# Binding along a strand edge of a periplasmic binding protein

The surface this binder covers is an exposed strand edge flanked by helices and loops. It belongs to a periplasmic binding protein domain-containing protein from an uncultured bacterium, and its partner is a 71-residue minibinder.

Target sequence: MQQTATWDEATAKQIVESVINAKEEFNVIYAENDGMAKGAVAALDEAGITHGVGKSVIVMGFDCNKWALRELLAGNWNYDGQCSPFQATVISDMIKKLEAGETLTQKKVISEERGFDATTITQADIDTYGLGE

Starting binder: QLSLPDGKGSGQLKEFLKILQPIFKEAKKYGYYALAITSVKDDDDDDKDEIYAVTFKNDKDDKLKLWRLYN

Co-folded model of the target and the binder:
């Protein structure tokens, strides 16, 4: 069995390495999904840049995978949300529906989203809301 | 070896930048310099998905800088 990074994870890691090597200043990572956040964190770790609660870089992921929520519980990441605000296609789709005169039962489209903070997350939150195994 | 796209992004990338710019600008006022990472899911070329990072171009203006990898 081979344990390799996903394409998202590996690619995000390389991009963040390039940003770090270029000496660009940042102290917050907004990753579109948890895989990209994991890749970004791997780049931080290799560069010796601290992250998480009370550290140098705030790490935000999205998808609420159980494994990512465990990173919050451990204090290694700071936030994880169920739906990324950076997913422009969701916003664009909603605009198209409104322009077409569709009904306003949009609560199904714009579901009530939940996010988790490393300082308040519990194991019960992970068990209840975390995705995957 | 990062470069910008050919001067135009996919619809997803343009929407992403519209959302991020005011957020990054507001966060910067409080000392937060964000690096956002997203994928473009538009399949209008040979490549499947492409991942971009977005940072501020510099401290002096609110323009954004794109980062991606070339194969």
């Amino acid at each position: 069995m081979q344990q390799t990074a996903t394409w998202d994870e590996a690619t995000a890691k390389q991009i963040v390495e390039s940003v770090i090597n270029a000496k660009e200043e940042f102290n917050v990572i907004y990753a579109e999904n948890d895989g990209m956040a994991k890749g970004a964190v791997a780049a931080l770790d290799e560069a010796g840049i601290t992250h998480g609660v009370g550290k140098s870089v705030i790490v935000m992921g999205f998808d609420c995978n159980k494994w990512a929520l465990r990173e919050l519980l451990a204090g290694n990441w700071n936030y994880d949300g169920q739906c990324s605000p950076f997913q422009a296609t969701v916003i664009s789709d909603m605009i198209k529906k409104l322009e077409a005169g569709e009904t306003l039962t949009q609560k199904k489209v714009i579901s009530e989203e939940r996010g988790f903070d490393a300082t308040t997350i519990t194991q019960a939150d992970i068990d209840t809301y975390g995705l995957g195994e | 070896q990062l470069s910008l796209p050919d001067g135009k992004g996919s619809g997803q990338l343009k929407e992403f930048l519209k959302i991020l710019q005011p957020i990054f600008k507001e966060a910067k006022k409080y000392g937060y310099y964000a690096l956002a990472i997203t994928s473009v899911k538009d399949d209008d070329d040979d490549d499947k998905d492409e991942i971009y990072a977005v940072t501020f171009k510099n401290d002096k203006d609110d323009k954004l800088k794109l980062w991606r990898l070339y194969n």

Every structure and binding outcome here is computed, not measured. Each mutant is built on the running best, initially the starting binder. Residues belong to the binder unless marked as the target's.

## The paired strands and their neighbours

Problem: T38 hydrogen-bonds to target E32, and I51 nestles among target W7, D8, T11, I15 and M36. A53 grazes target I15, and K65 target E24. Would swapping the running best for the T38I, I51L, A53N, K65M mutant improve predicted binding?

Solution: No, a large setback, with no reliable placement of the binder. Reshaping the well-surrounded I51 may contribute, but no mutation is tested alone.

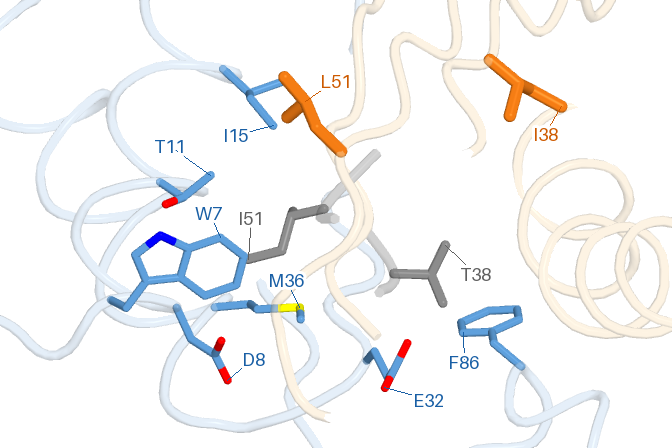
I51L and T38I overlaid on the earlier pose, with old side chains gray, new ones orange and target residues, including W7, I15 and E32, blue. Only one of the repeated predictions is pictured each time, with dashes for its possible hydrogen bonds; the text counts only contacts that most of the models share.

Problem: L35 rests against target V16, V19 and F26, A36 against target Y30, and W67 against target S18, V19, A22 and E24. D59 makes no lasting contact. True or false: L35W, A36V, D59K and W67L strengthen predicted binding.

Solution: False; modelled binding gets much weaker, and no convincing complex forms. Tryptophan may crowd position 35, while leucine may cover too little surface at 67.

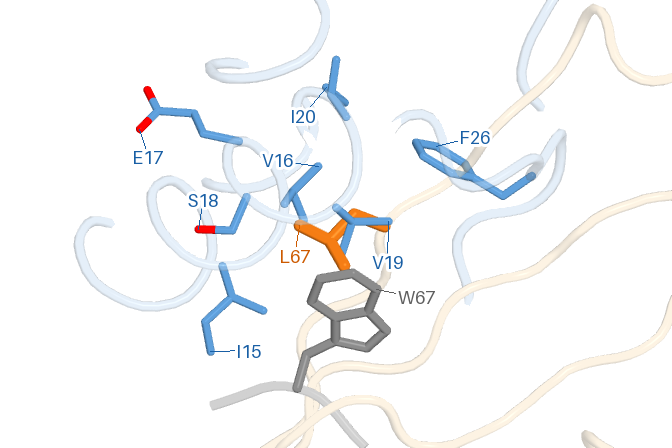
W67L overlaid on the earlier pose, near target S18, V19 and F26.

Problem: Y32 touches target V28 and I58, Y33 leans on target E25, and S39 has a backbone hydrogen bond to target E32. With Y32L, Y33R and S39R, would the binder be expected to hold more firmly?

Solution: No, less firmly. L32 moves to target I95 and E99, and salt bridges join R33 to target E25 and R39 to target D8. I37 loses target A31, but these mixed changes do not clearly explain the decline.

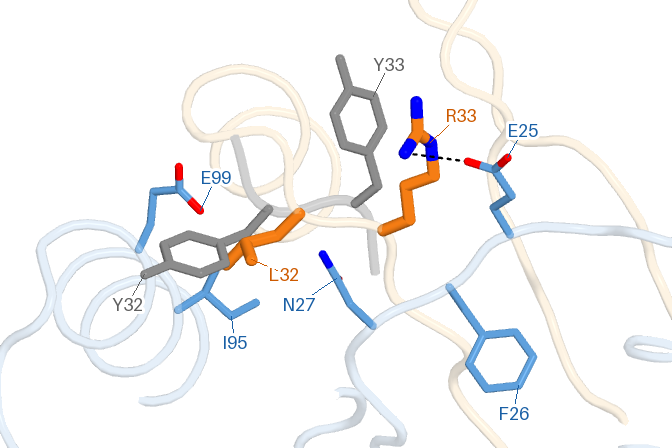
Y33R and Y32L beside target E25, I95 and E99.

Problem: Q12, E15 and F56 have no persistent target partners. Do Q12D, E15Q and F56Y give better predicted affinity than the running best has?

Solution: No, about equal affinity is predicted, probably because the replacements also stay clear of the target. Y33 picks up target F26, but the starting binder remains the running best.

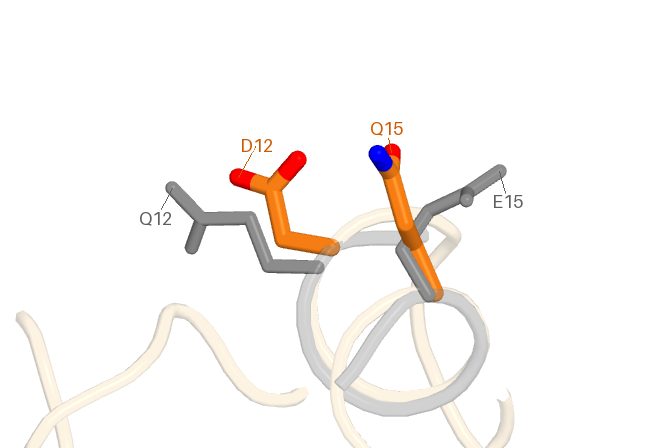
E15Q and Q12D, with no target residue close enough to draw.

Problem: L69 lies against target T11, Q14 and I15, R68 brushes target I15, and L2 has no regular contact. Can L2F, R68F and L69V be regarded as beneficial for modelled engagement?

Solution: No, they are strongly detrimental, leaving the binder's position uncertain. One possibility is that the shorter valine cannot reach the target helix.

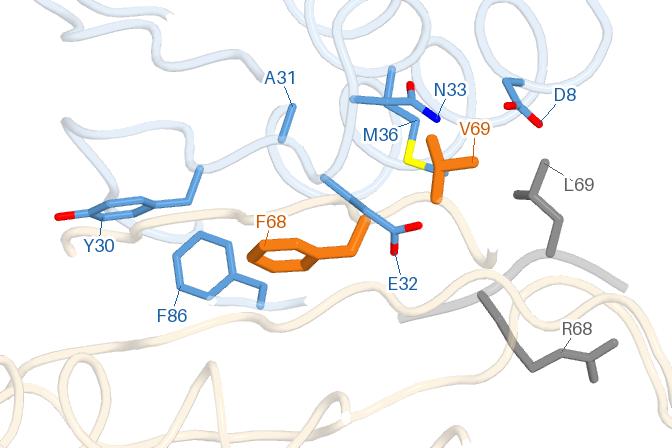
L69V and R68F overlaid on the earlier pose, with target D8, E32 and M36 among the residues drawn.

Problem: Y33 touches target E25 and pairs its backbone with target N27 and V28. T38 hydrogen-bonds to target E32, and E50 skims target W7. Rate Y33R, T38V and E50I for predicted binding: helps, hurts, or neutral?

Solution: Helps, and all three carry forward. R33 keeps the backbone pairing, V38 only grazes target E32 and M36, and I50 has no stable partner. The contacts leave the gain unexplained, though a less negative binder may suit this acidic surface.

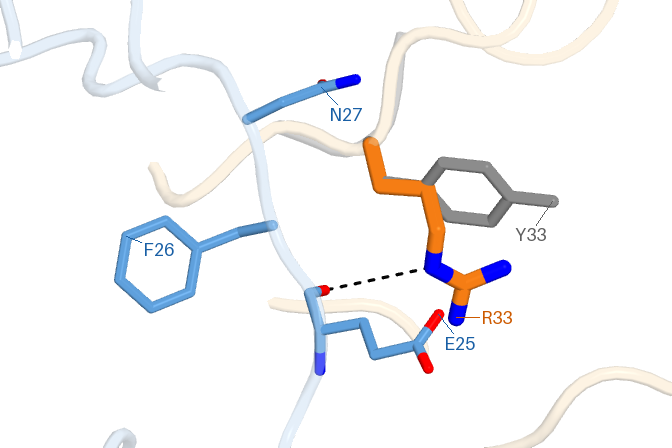
Y33R beside target E25, F26 and N27.

## The binder's helix and central strand

Problem: In the helix, F16 sits against target F86, while E26 has no lasting contact. Would swapping the running best for the F16K, E26A mutant improve predicted binding?

Solution: Yes, an improvement, and both are kept. K16 still touches target F86 and adds a salt bridge to target E32. A26 brushes target L98, and L20 gains target Y30. The new charge pair is a plausible cause, although E26A may contribute.

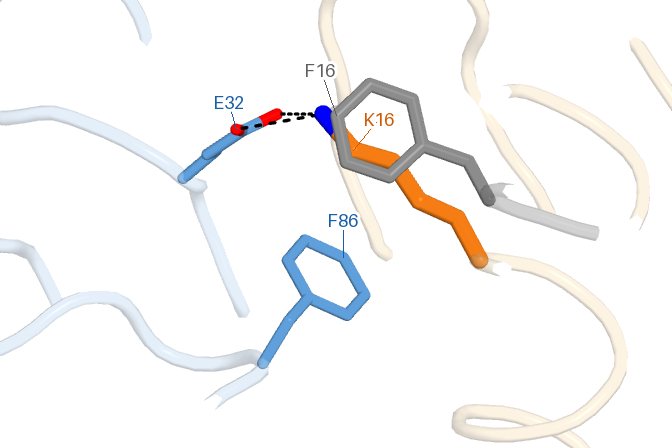
F16K beside target E32 and F86.

Problem: L20 meets target Y30 and F86, and L35 fits among target V16, V19, F26 and I29. True or false: L20F with L35N strengthens predicted binding.

Solution: False; computed binding gets far weaker, with no dependable pose. Burying a polar amide in this hydrophobic pocket is probably costly, and the larger F20 may also fit badly.

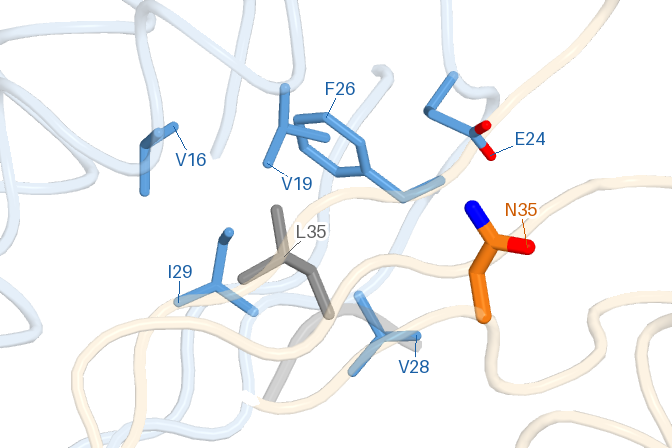
L35N overlaid on the earlier pose, among target V16, V19, F26 and I29.

Problem: Y32 contacts target V28, I58 and L98, R33 lies along target E25, and A53 just reaches target I15. With Y32F, R33Q and A53F, would the modelled hold be firmer?

Solution: No, much less firm. F32 loses target L98, Q33 adds target F26, and F53 presses on target I15 and V19. Meanwhile L35 loses target V16, V38 target F86, and I51 target I15, suggesting that the new ring at 53 displaces its neighbours.

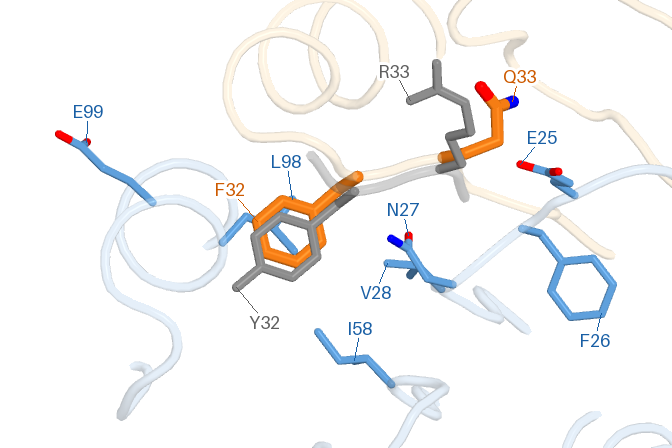
R33Q and Y32F near target E25, F26, V28 and I58.

Problem: L2 has no regular partner, and Y32 contacts target V28, I58 and L98. A34 skims target F26 and V28, and S39 has a backbone hydrogen bond to target E32. Do L2K, Y32L, A34M and S39R give better predicted affinity than the running best has?

Solution: Yes, better predicted affinity, and all four carry forward. L32 meets target V28, I95 and E99, and M34 covers target V28 and Y30. R39 touches target M36 and forms a salt bridge with target D8. K2 stays free, and the helix loses contacts with target F86. Y32L and S39R fared poorly earlier, so methionine's added hydrophobic contact may make the difference, though other positions also differ.

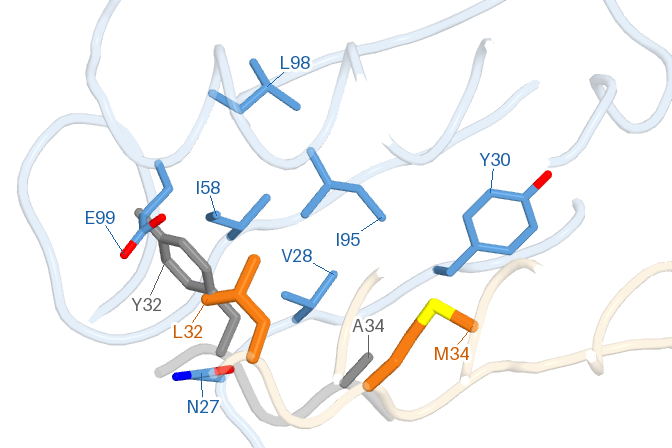
Y32L and A34M against target V28, Y30, I95 and E99.

Problem: K16 forms a salt bridge with target E32, while D46 and K57 lack stable contacts. Can K16A, D46P and K57D be regarded as beneficial for predicted engagement?

Solution: No, they are detrimental. A16 and P46 have no steady partners, D57 grazes target E24, and several contacts elsewhere rearrange. Losing the salt bridge is a likely cause, consistent with the earlier gain when lysine arrives.

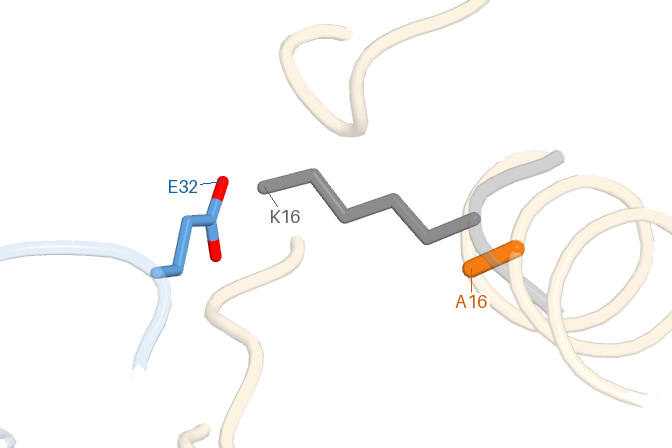
K16A beside target E32.

Problem: Binder Y30 touches target S92 and K96, and R33 hydrogen-bonds to the backbone of target E25. M34 covers target V28 and Y30, and D49 meets target W7. Rate Y30Q, R33K, M34F and D49G for predicted binding: helps, hurts, or neutral?

Solution: Hurts, severely, and no trustworthy complex emerges. A rigid ring may not fit where flexible methionine does, but every mutation here alters a contact, so the cause is unresolved.

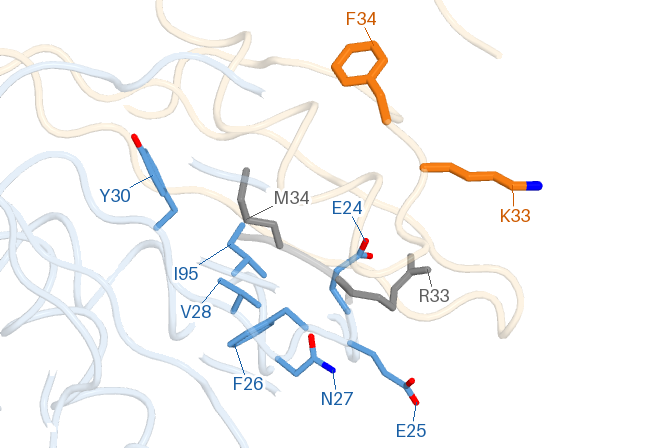
R33K and M34F overlaid on the earlier pose, near target E25, V28 and Y30.

Problem: R33 hydrogen-bonds to target E25, N27 and V28, and V38 rests on target E32. Would swapping the running best for the R33L, V38K mutant improve predicted binding?

Solution: No, a large setback. L33 touches target F26 but keeps its hydrogen bonding only to target V28. K38 finds no lasting partner, despite the nearby acid. The strand pairing may be fraying.

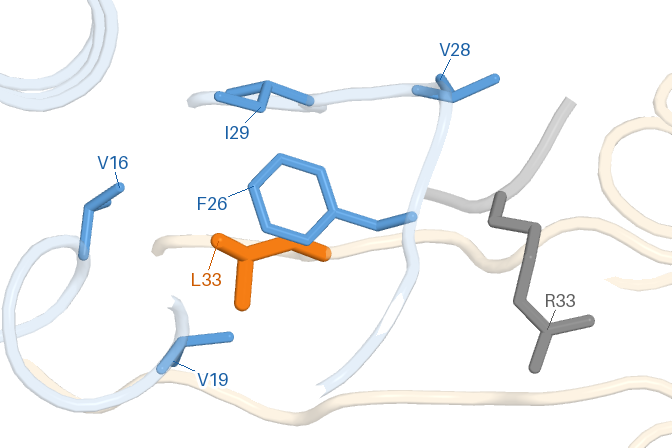
R33L with target V19, F26 and V28.

## The loops and outer strands

Problem: Neither D6, in a loop, nor G11, in the helix, consistently touches the target. True or false: D6E with G11E strengthens predicted binding.

Solution: False; modelled binding is essentially unchanged, and neither is kept. Both glutamates remain without target partners, which probably explains the indifference.

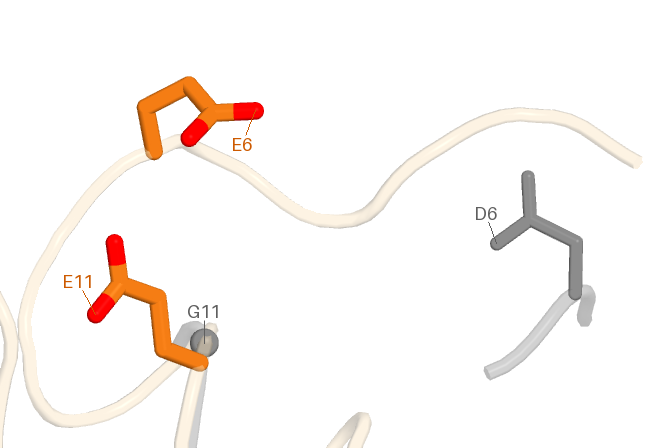
D6E and G11E, with no target residue near enough to show.

Problem: M34 covers target V28 and Y30, R39 engages target D8, E32 and M36, and W67 spans target V19, A22 and E24. With M34A, R39S and W67Y, would the binder be expected to hold more firmly?

Solution: No, far less firmly. A34 loses target Y30, S39 keeps only target E32, and Y67 loses target E24. I37 also slips off target A12 and A31. Together, the smaller side chains probably leave the interface underfilled.

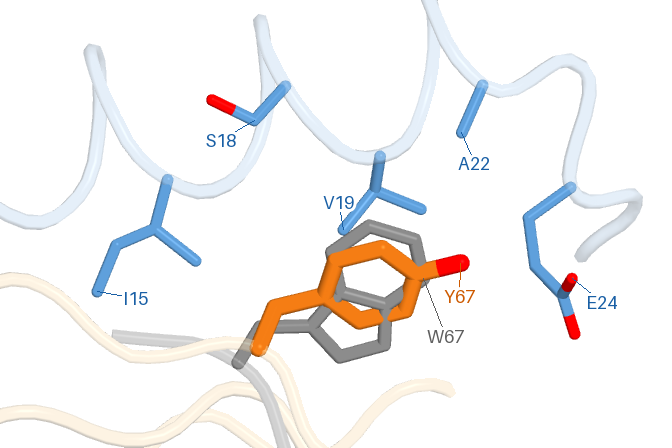
W67Y beside target V19, A22 and E24.

Problem: P22 touches target A88, and L32 meets target V28, I95 and E99. A36 rests on target Y30, and D49 on target W7. Do P22V, L32P, A36L and D49E give better predicted affinity than the running best has?

Solution: No, much poorer affinity is predicted. V22 and L36 retain their partners, but P32 disengages and E49 only brushes target W7. Proline may distort the loop entering the strand, since R33 also loses its hydrogen bond to target E25.

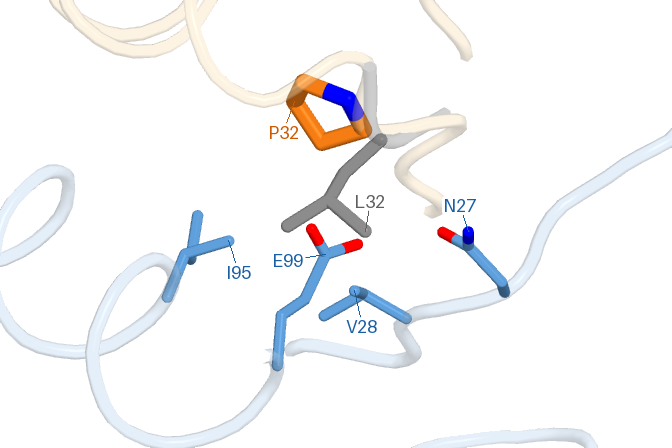
L32P with target N27, V28, I95 and E99.

Problem: P5 has no persistent contact, and D49 lies against target W7. Can P5K with D49P be regarded as beneficial for predicted engagement?

Solution: No, the pair is strongly detrimental. The binder shifts, and K5 reaches target G54 and K55, while both P49 and I51 lose target W7. Proline lacks a backbone amide hydrogen and may disrupt its strand, although the new loop contact could also pull the binder aside.

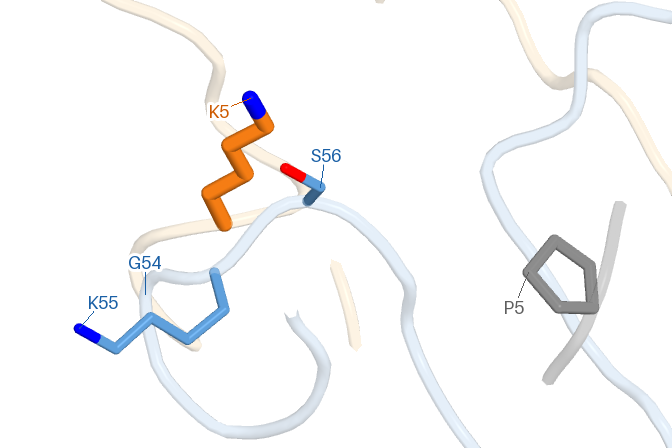
P5K near target G54, K55 and S56.

## The whole interface

The overall best carries L2K, F16K, E26A, Y32L, Y33R, A34M, T38V, S39R and E50I. It is predicted to bind far better than the start, with a confidently modelled interface.

Final binder: QKSLPDGKGSGQLKEKLKILQPIFKAAKKYGLRMLAIVRVKDDDDDDKDIIYAVTFKNDKDDKLKLWRLYN

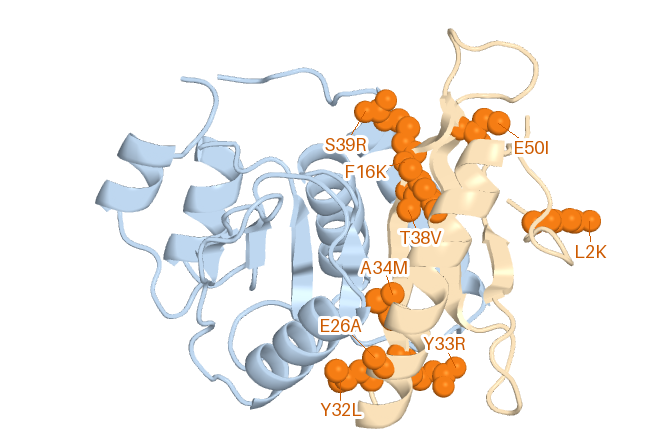
The final complex, with the target pale blue, the binder pale orange and side chains that differ from the start as orange spheres.

The predictions favor a strand whose backbone, at positions 33, 35 and 37, pairs with target N27, V28, Y30 and E32. Hydrophobic side chains surround that pairing: leucine at 32 and 35, methionine at 34 and isoleucine at 37. I51, L69 and the broad ring of W67 cover the adjacent target helix. Long, positive side chains suit the acidic rim, with K16 at target E32, R33 at target E25 and R39 at target D8.

Because the mutations come in groups, individual warnings are inferences. The predictions argue against polar or oversized residues at 35, bulk at 53, smaller residues at 67 and 69, proline at 32 or 49, and changes that loosen the backbone pairing. They also show that an added contact or salt bridge does not guarantee a better design.